# Design review: a nanobody against arsenate reductase

The starting design was a nanobody modelled against arsenate reductase from Gammaproteobacteria, lying across helices and loops of the enzyme. All structures and outcomes here came from computation, not experiment.

Target sequence: MSVEIYHNPRCSKSRATLALLEENGVTPDIRLYLENPPTEAQLADVISQLGITPRELLRKGEAEYKENNLNDDSLSDQQIIALMVQFPRLIERPIVITNGKARIGRPPEAVLEIL

Starting design: QVQLQESGGGLVQPGSSLRLSCAASGFKFLGPFMHWVRQAPGKGPEWVSSISGLGLITNYATSVKGRFSISRDNPSKTLYLQMNSLRPEDSAVYYCARDDLRDDSDEEDYFGYRGQGTQVTVSS

A model of the two together, with the target as the first chain:
Amino acid sequence: MSVEIYHNPRCSKSRATLALLEENGVTPDIRLYLENPPTEAQLADVISQLGITPRELLRKGEAEYKENNLNDDSLSDQQIIALMVQFPRLIERPIVITNGKARIGRPPEAVLEIL
Amino acid sequence: QVQLQESGGGLVQPGSSLRLSCAASGFKFLGPFMHWVRQAPGKGPEWVSSISGLGLITNYATSVKGRFSISRDNPSKTLYLQMNSLRPEDSAVYYCARDDLRDDSDEEDYFGYRGQGTQVTVSS
């Protein structure tokens, strides 16, 4: 029923995913997560719906990844989630969420699987 | 050839309204997302607003939400930005851009082809 997208307007794949949602008759709720990050509980739920570990959602090319020593395998899932909320550039995007399911729009077409 | 021509800028006082227009030619207007991006002197480009091809999906930067309204008129191939309650921090050159959906996760400041821009100056 409702669809949410964690959207970065500067990201071409995020914009392509949003365009694909419109082509499929979907008008999502848009979260500009860089300015309005999720809570830790919200992000934990999203990661569970994605079916991945928190570490798998990390953008490894961001300065914050190295600055916070995120390659350290001893970091707990909760610590990684907290860091992604504190530094939301670390969150891979876009994320489309609907009906208890989530997909990363990489490629954008992957989100069609949960609509 | 793609052309985008922005107009409607000017010098206004704080609290004023302006309506920017962007006339488009050289591409199928009814398809791509269109954007407004602004750039103040000495700063990088700032995304302002986007609208989908059918106009059903709009979004806005937090700094302008509630004050600015994006719209498009597909038959006349024109994009608009209604700017209300203008503030000095809104002063910038405003560009419209046609998204080409280029797969480029490394270029966060690229919104596709853009025009020459129109200057908006908000000064008391």

Numbering runs sequentially along each chain rather than by an antibody scheme. In CDR2, S52, L54 and L56 hydrogen-bonded to target E22, with I57 nestled alongside. CDR1 residue F33 covered target L18 and A19, while framework W47 rested on target P9 and L32. In CDR3, D99, D103 and E108 formed salt bridges with target R15, K13 and R89, respectively.

Each mutant was made from the current lead, the best design up to that point.

## 1. L54→K and D109→K

Together, L54→K and D109→K sharply lowered predicted affinity relative to the starting design. L54 had touched target E22 and hydrogen-bonded to it through the backbone, while D109 had grazed target R10. The mutant could not be placed reliably. Repulsion between K109 and that arginine was one possible cause.

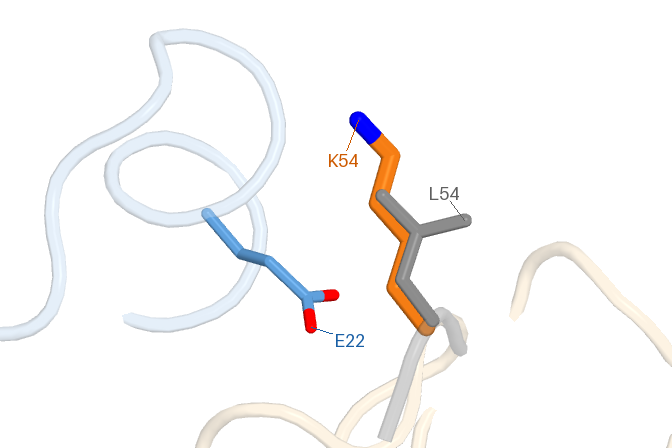
L54→K beside target E22, with the old side chain gray, the new one orange and target residues blue. In every panel, a dashed line is a polar contact in that particular model; only those that persist from model to model count as bonds in the text.

## 2. L54→W, I57→T and N59→S

Against L54→W, I57→T and N59→S, the current lead was predicted to remain much the better binder. I57 had lain against target L18, E22, T27 and P28, and N59 against target I30. No dependable complex emerged. The smaller side chains may have left this patch underfilled, or W54 may have crowded target E22.

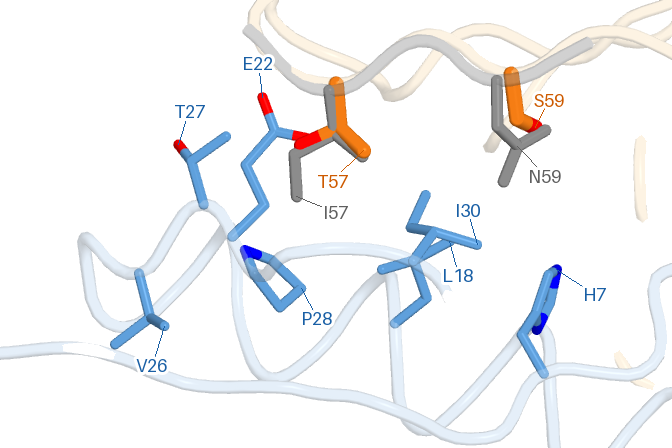
I57→T and N59→S near target L18, E22, T27, P28 and I30.

## 3. I57→V and D103→I

I57→V with D103→I was expected to lower affinity. Valine, one carbon smaller, still met target L18 and E22 but no longer reached T27 or P28. I103 made a backbone hydrogen bond to target S12, and binder D104 took over the salt bridge to target K13. That compensation suggested the lost packing mattered, though neither substitution was tested alone.

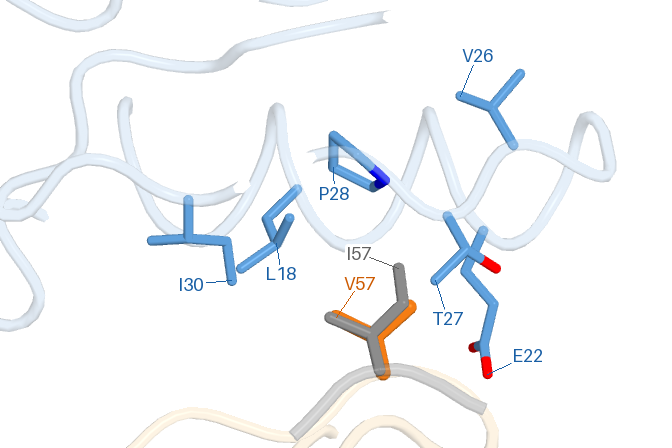
I57→V among target L18, E22, T27 and P28.

## 4. H35→W, D109→E and Y110→W

If H35→W, D109→E and Y110→W were made, binding would be severely compromised, according to the prediction. H35 had only brushed target R15, as had D109 target R10, and Y110 had no persistent contact. These contacts explained little, and the mutant's placement was uncertain. A tryptophan at 35 might have disturbed the nanobody's own packing.

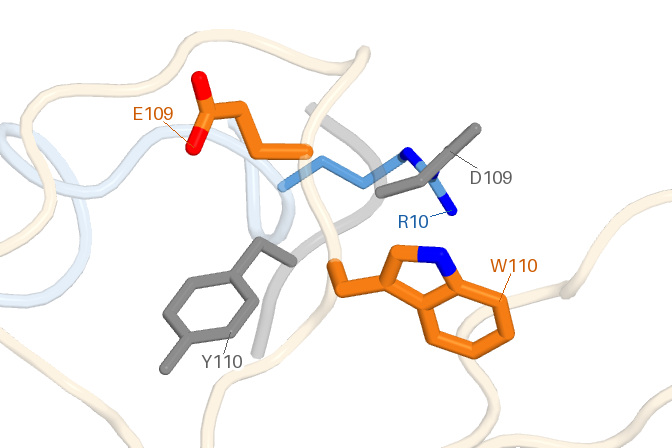
D109→E and Y110→W with target R10.

## 5. S52→N and E108→Q

With S52→N and E108→Q, predicted affinity fell far below the current lead's. S52 had hydrogen-bonded to target E22. E108 had hydrogen-bonded to target N8, leaned on R10 and paired with R89. The new contacts could not be established, but neutral glutamine cannot form a salt bridge, and asparagine may have been too large at 52.

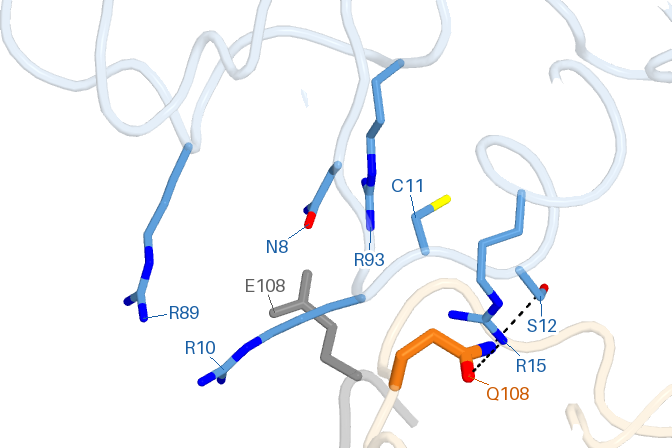
E108→Q among target N8, R10 and R89.

## 6. S52→K, D99→Y and R102→H

Combining S52→K, D99→Y and R102→H left the current lead far ahead in predicted binding. No trustworthy arrangement was found. Tyrosine removed the charge that had paired D99 with target R15, and lysine replaced the compact serine beside target E22. Either seemed a likelier cause than the loss of R102, which had bonded to target S12 through its backbone.

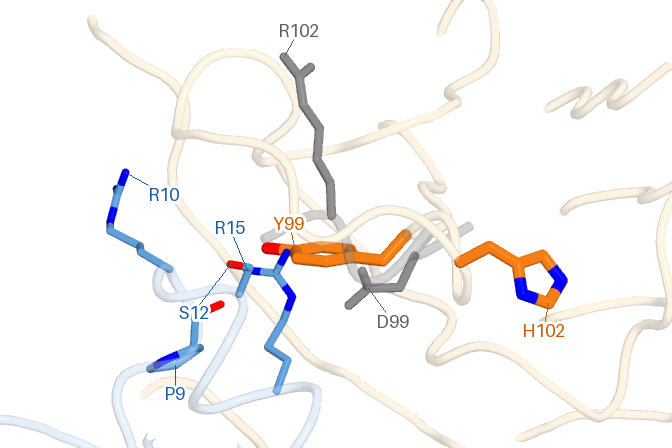
D99→Y and R102→H near target S12 and R15, with the mutant laid onto the earlier design's pose.

## 7. Y110→E and F111→L

Y110→E with F111→L was expected to raise affinity, and this mutant became the current lead. Neither residue at 110 held a lasting contact, and L111 stayed against target R15 while giving up P9. The gains appeared elsewhere, as backbone hydrogen bonds from D103, D104 and D109 to target S12, K13 and R10, respectively. A more acidic CDR3 may have settled better against this basic surface.

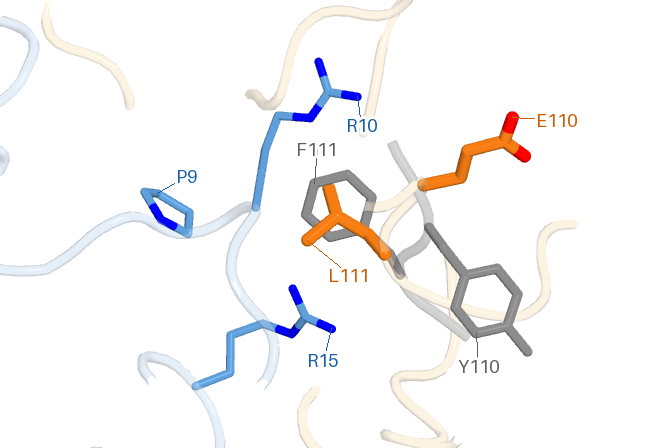
F111→L and Y110→E with target P9, R10 and R15.

## 8. S105→R, D109→G and L111→M

Were S105→R, D109→G and L111→M adopted, modelled binding would weaken. G109 kept a backbone-to-backbone hydrogen bond with target R10 but lost the salt bridge to R15, and binder D106 lost its backbone bond to target R59. Position 105 still skimmed target S12 and 111 still rested on target R15, making the missing aspartate the most plausible cause.

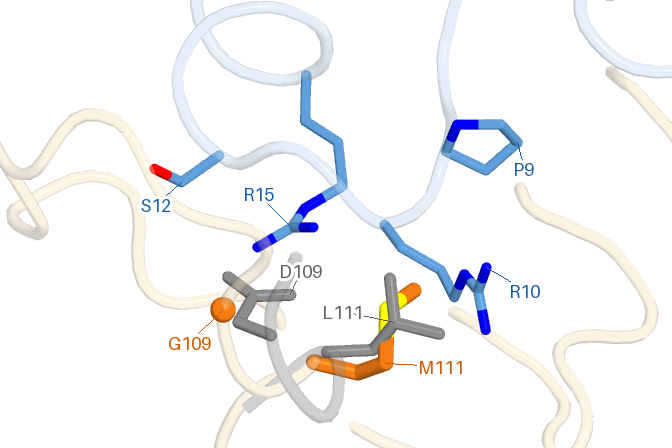
L111→M and D109→G near target R10 and R15.

## 9. D106→W, E107→W and D109→H

Relative to the current lead, D106→W, E107→W and D109→H greatly lowered computed affinity. Binder D106 had formed salt bridges with target R59 and R106, while E107 had made only glancing contacts. Now W106 lay on target R15, W107 lay on target R10, and H109 had no stable partner. Hydrogen bonds to target N8, S12 and K13 also disappeared. Aromatic packing apparently could not replace the charge pairing.

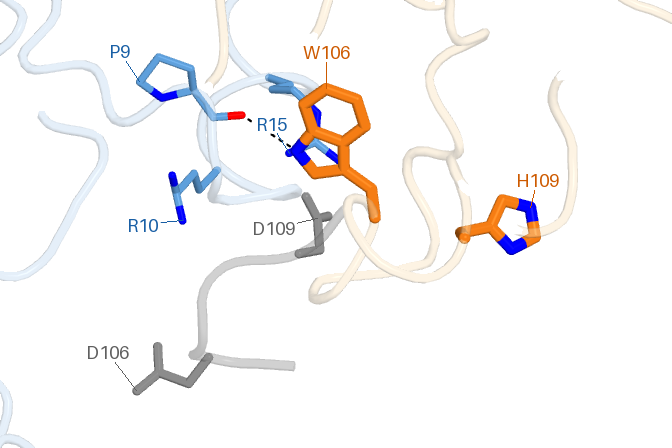
D106→W and D109→H near target P9, R10 and R15, with the old binder laid onto the new pose.

## 10. L54→V and I57→E

A mutant carrying L54→V and I57→E was predicted to be heavily outperformed by the current lead, and it had no well-defined position on the target. L54 had contacted target E22, and I57 the patch around target L18 and E22. Glutamate there would plausibly sacrifice nonpolar contact and bring like charges together.

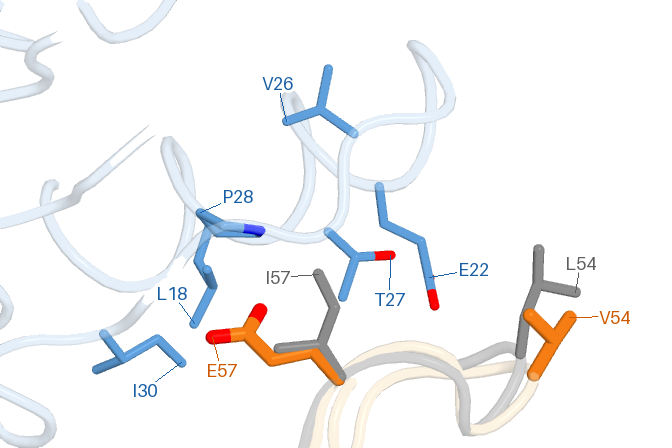
I57→E and L54→V near target L18, E22 and P28, with the mutant laid onto the earlier design's pose.

## 11. L56→R and E110→Y

L56→R with E110→Y was expected to cut affinity substantially. R56 kept the backbone hydrogen bond to target E22 without adding a salt bridge, and Y110 only grazed target R15. R102 gained a backbone bond to target S12, but those that D104 and D109 had acquired in mutant 7 were lost, hinting that E110 supported the loop's fit indirectly.

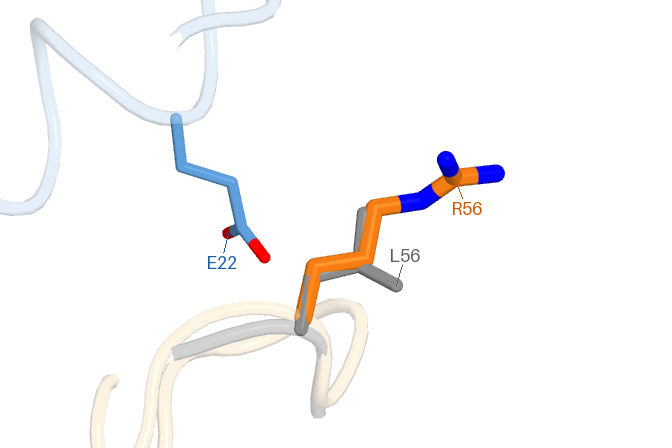
L56→R beside target E22.

## 12. L54→R, E108→S and L111→Y

If L54→R, E108→S and L111→Y were made, predicted binding would suffer. R54 added a backbone bond to target E22, and Y111 spread across target P9, R10 and R15. S108, however, bonded only to the backbone of target R10. E107 took over contacts with target N8 and R10, but the salt bridge to R89 went unreplaced, a possible reason for the decline. T62 and D106 also lost backbone bonds.

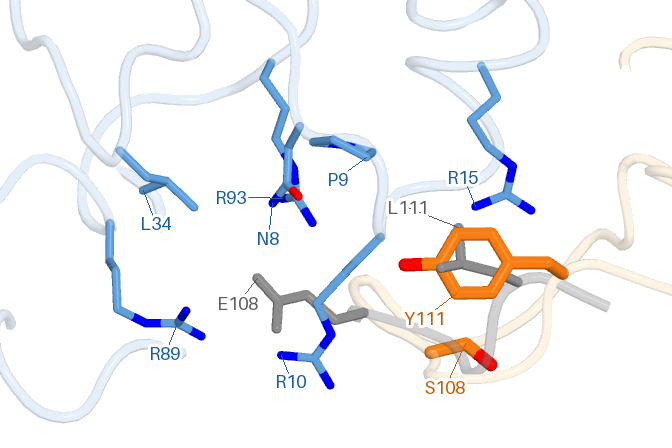
E108→S and L111→Y among target N8, P9, R10, R15 and R89.

## 13. R102→N, E110→Y and L111→F

With R102→N, E110→Y and L111→F, computed affinity dropped below the current lead's. Position 102 had no regular partner before or after. Y110 hydrogen-bonded to target R10 and F111 regained target P9, yet D109 lost a backbone bond to target R10. As in mutant 11, removing E110 may have cost more than the new contacts returned.

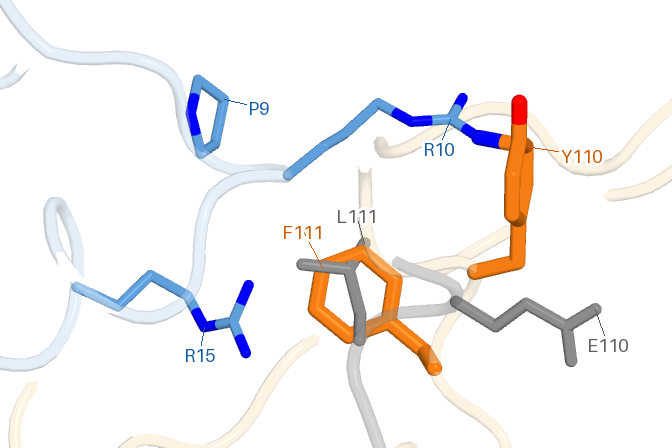
L111→F and E110→Y against target P9, R10 and R15.

## 14. S52→G and G53→R

The S52→G and G53→R mutant was predicted to outperform the current lead, and replaced it. G52 gave up serine's hydrogen bond to target E22. In exchange, R53 bonded to that glutamate through its backbone and formed a salt bridge with target E23, which glycine could not do. L56 and I57 also gained contacts with target E22. Removing the serine may have let CDR2 sit closer to this acidic helix.

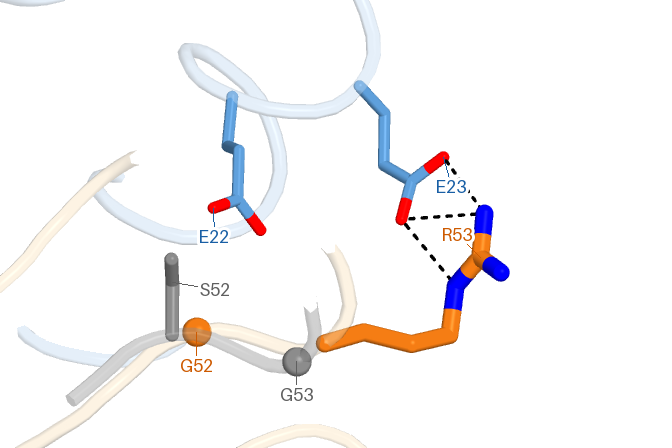
G53→R and S52→G beside target E22 and E23.

## 15. P32→F, L54→N and L111→F

P32→F, L54→N and L111→F were expected to raise affinity, and all were carried into the current lead. F111 covered target P9 and R10 as well as R15, whereas F32, like the proline, made no sustained contact. N54 scarcely reached target E22, and L56 and I57 lost their backbone bonds to it. Instead, F33 pressed against that glutamate, and R53 formed a salt bridge with it and a hydrogen bond to the backbone of target A19. Either region could have supplied the benefit.

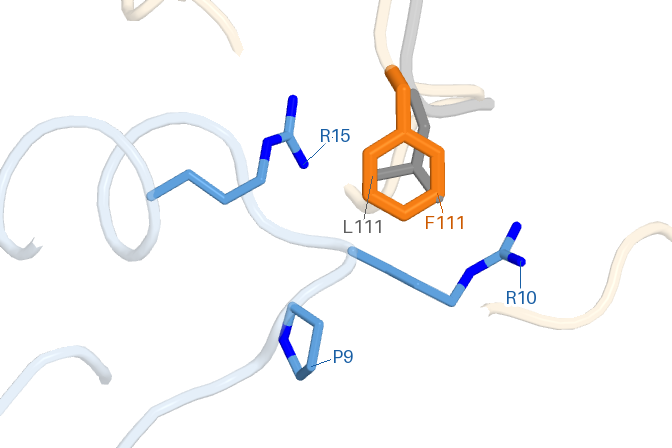
L111→F against target P9, R10 and R15.

## 16. D106→E, E107→F and F111→L

Were D106→E, E107→F and F111→L introduced, modelled binding would be compromised. Despite keeping its charge, E106 lost the salt bridges to target R59 and R106, suggesting that aspartate's shorter reach mattered. F107 found no steady partner, L111 retained only target R15, and E108 lost its links to target N8 and R89.

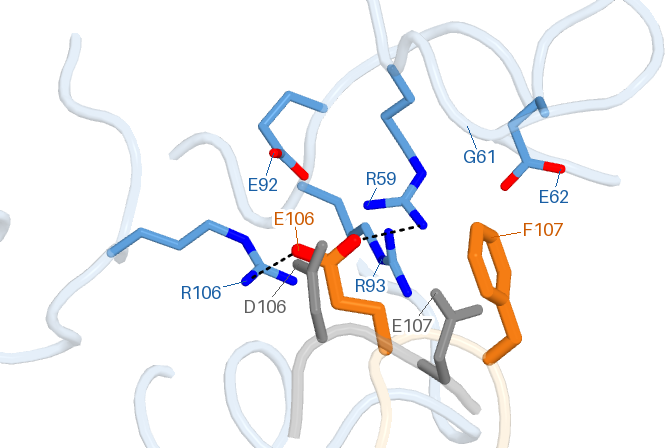
D106→E and E107→F near target R59, E92, R93 and R106.

## 17. I57→W and D106→W

Compared with the current lead, I57→W and D106→W lowered predicted affinity steeply. No reliable binding geometry resulted. Tryptophan may have overfilled the isoleucine's site between target L18 and P28, and at binder position 106 it removed the charge that had engaged target R59 and R106.

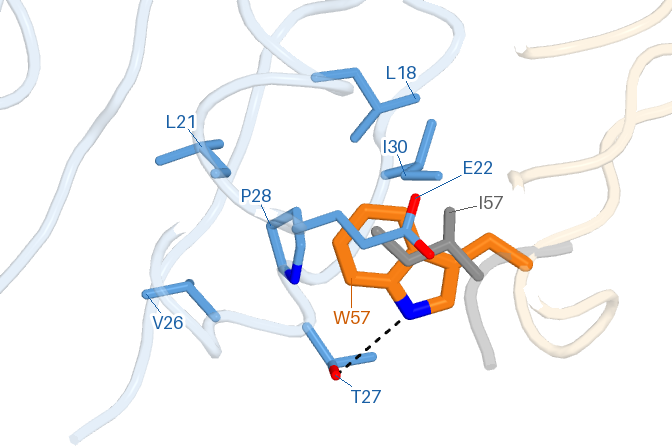
I57→W among target L18, E22, T27 and P28.

## 18. G52→Y and S105→D

Set against G52→Y and S105→D, the current lead remained by far the better predicted binder. Y52 lay across target L18, A19 and E22, but F33 lost contact with target L18 and E22, and R53 no longer rested against target E23. Tyrosine appeared to compete with its neighbours for the same surface. D105 also lacked serine's backbone hydrogen bond to target K13.

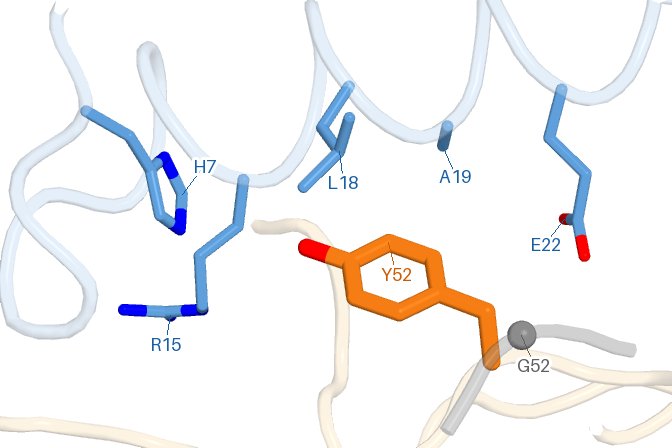
G52→Y against target L18, A19 and E22.

## The final design and what the target favored

Mutant 15 was the best design overall, with far better predicted binding than the start and a confidently modelled interface. It carried P32→F, S52→G, G53→R, L54→N and Y110→E, with position 111 back at phenylalanine.

Final design: QVQLQESGGGLVQPGSSLRLSCAASGFKFLGFFMHWVRQAPGKGPEWVSSIGRNGLITNYATSVKGRFSISRDNPSKTLYLQMNSLRPEDSAVYYCARDDLRDDSDEEDEFGYRGQGTQVTVSS

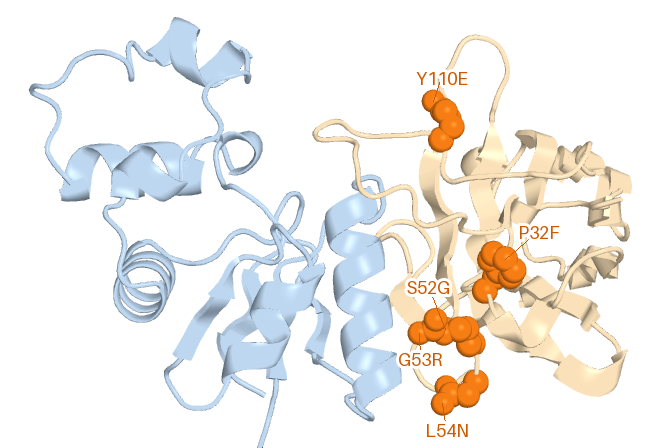
The final complex, with the target pale blue, the binder pale orange and side chains that differ from the start as orange spheres.

Because substitutions always came in groups, preferences at single positions remained inferences. On the target's basic surface, the predictions favored an acidic CDR3: D99 and D109 for target R15, D106 for target R59 and R106, and E108 for target R10 and R89. E110 also paired with target R10 in the final design. Position 111 suited a hydrophobic side chain against target R15. Leucine and phenylalanine each appeared in an improved lead, with phenylalanine covering more of the target.

At the target's acidic E22 and E23, the predictions favored arginine at binder position 53 with glycine at 52, leaving room for aromatic F33. Isoleucine at 57 suited the patch from target L18 to P28. W47, N59 and T62 retained contacts with target P9 and L32, I30, and E35, respectively.

The predictions argued against bulk at 52, against smaller, charged or much larger side chains at 57, and against removing the acids at 99, 106 and 108 to 110. Even the longer glutamate at 106 lost the salt bridges that aspartate had made.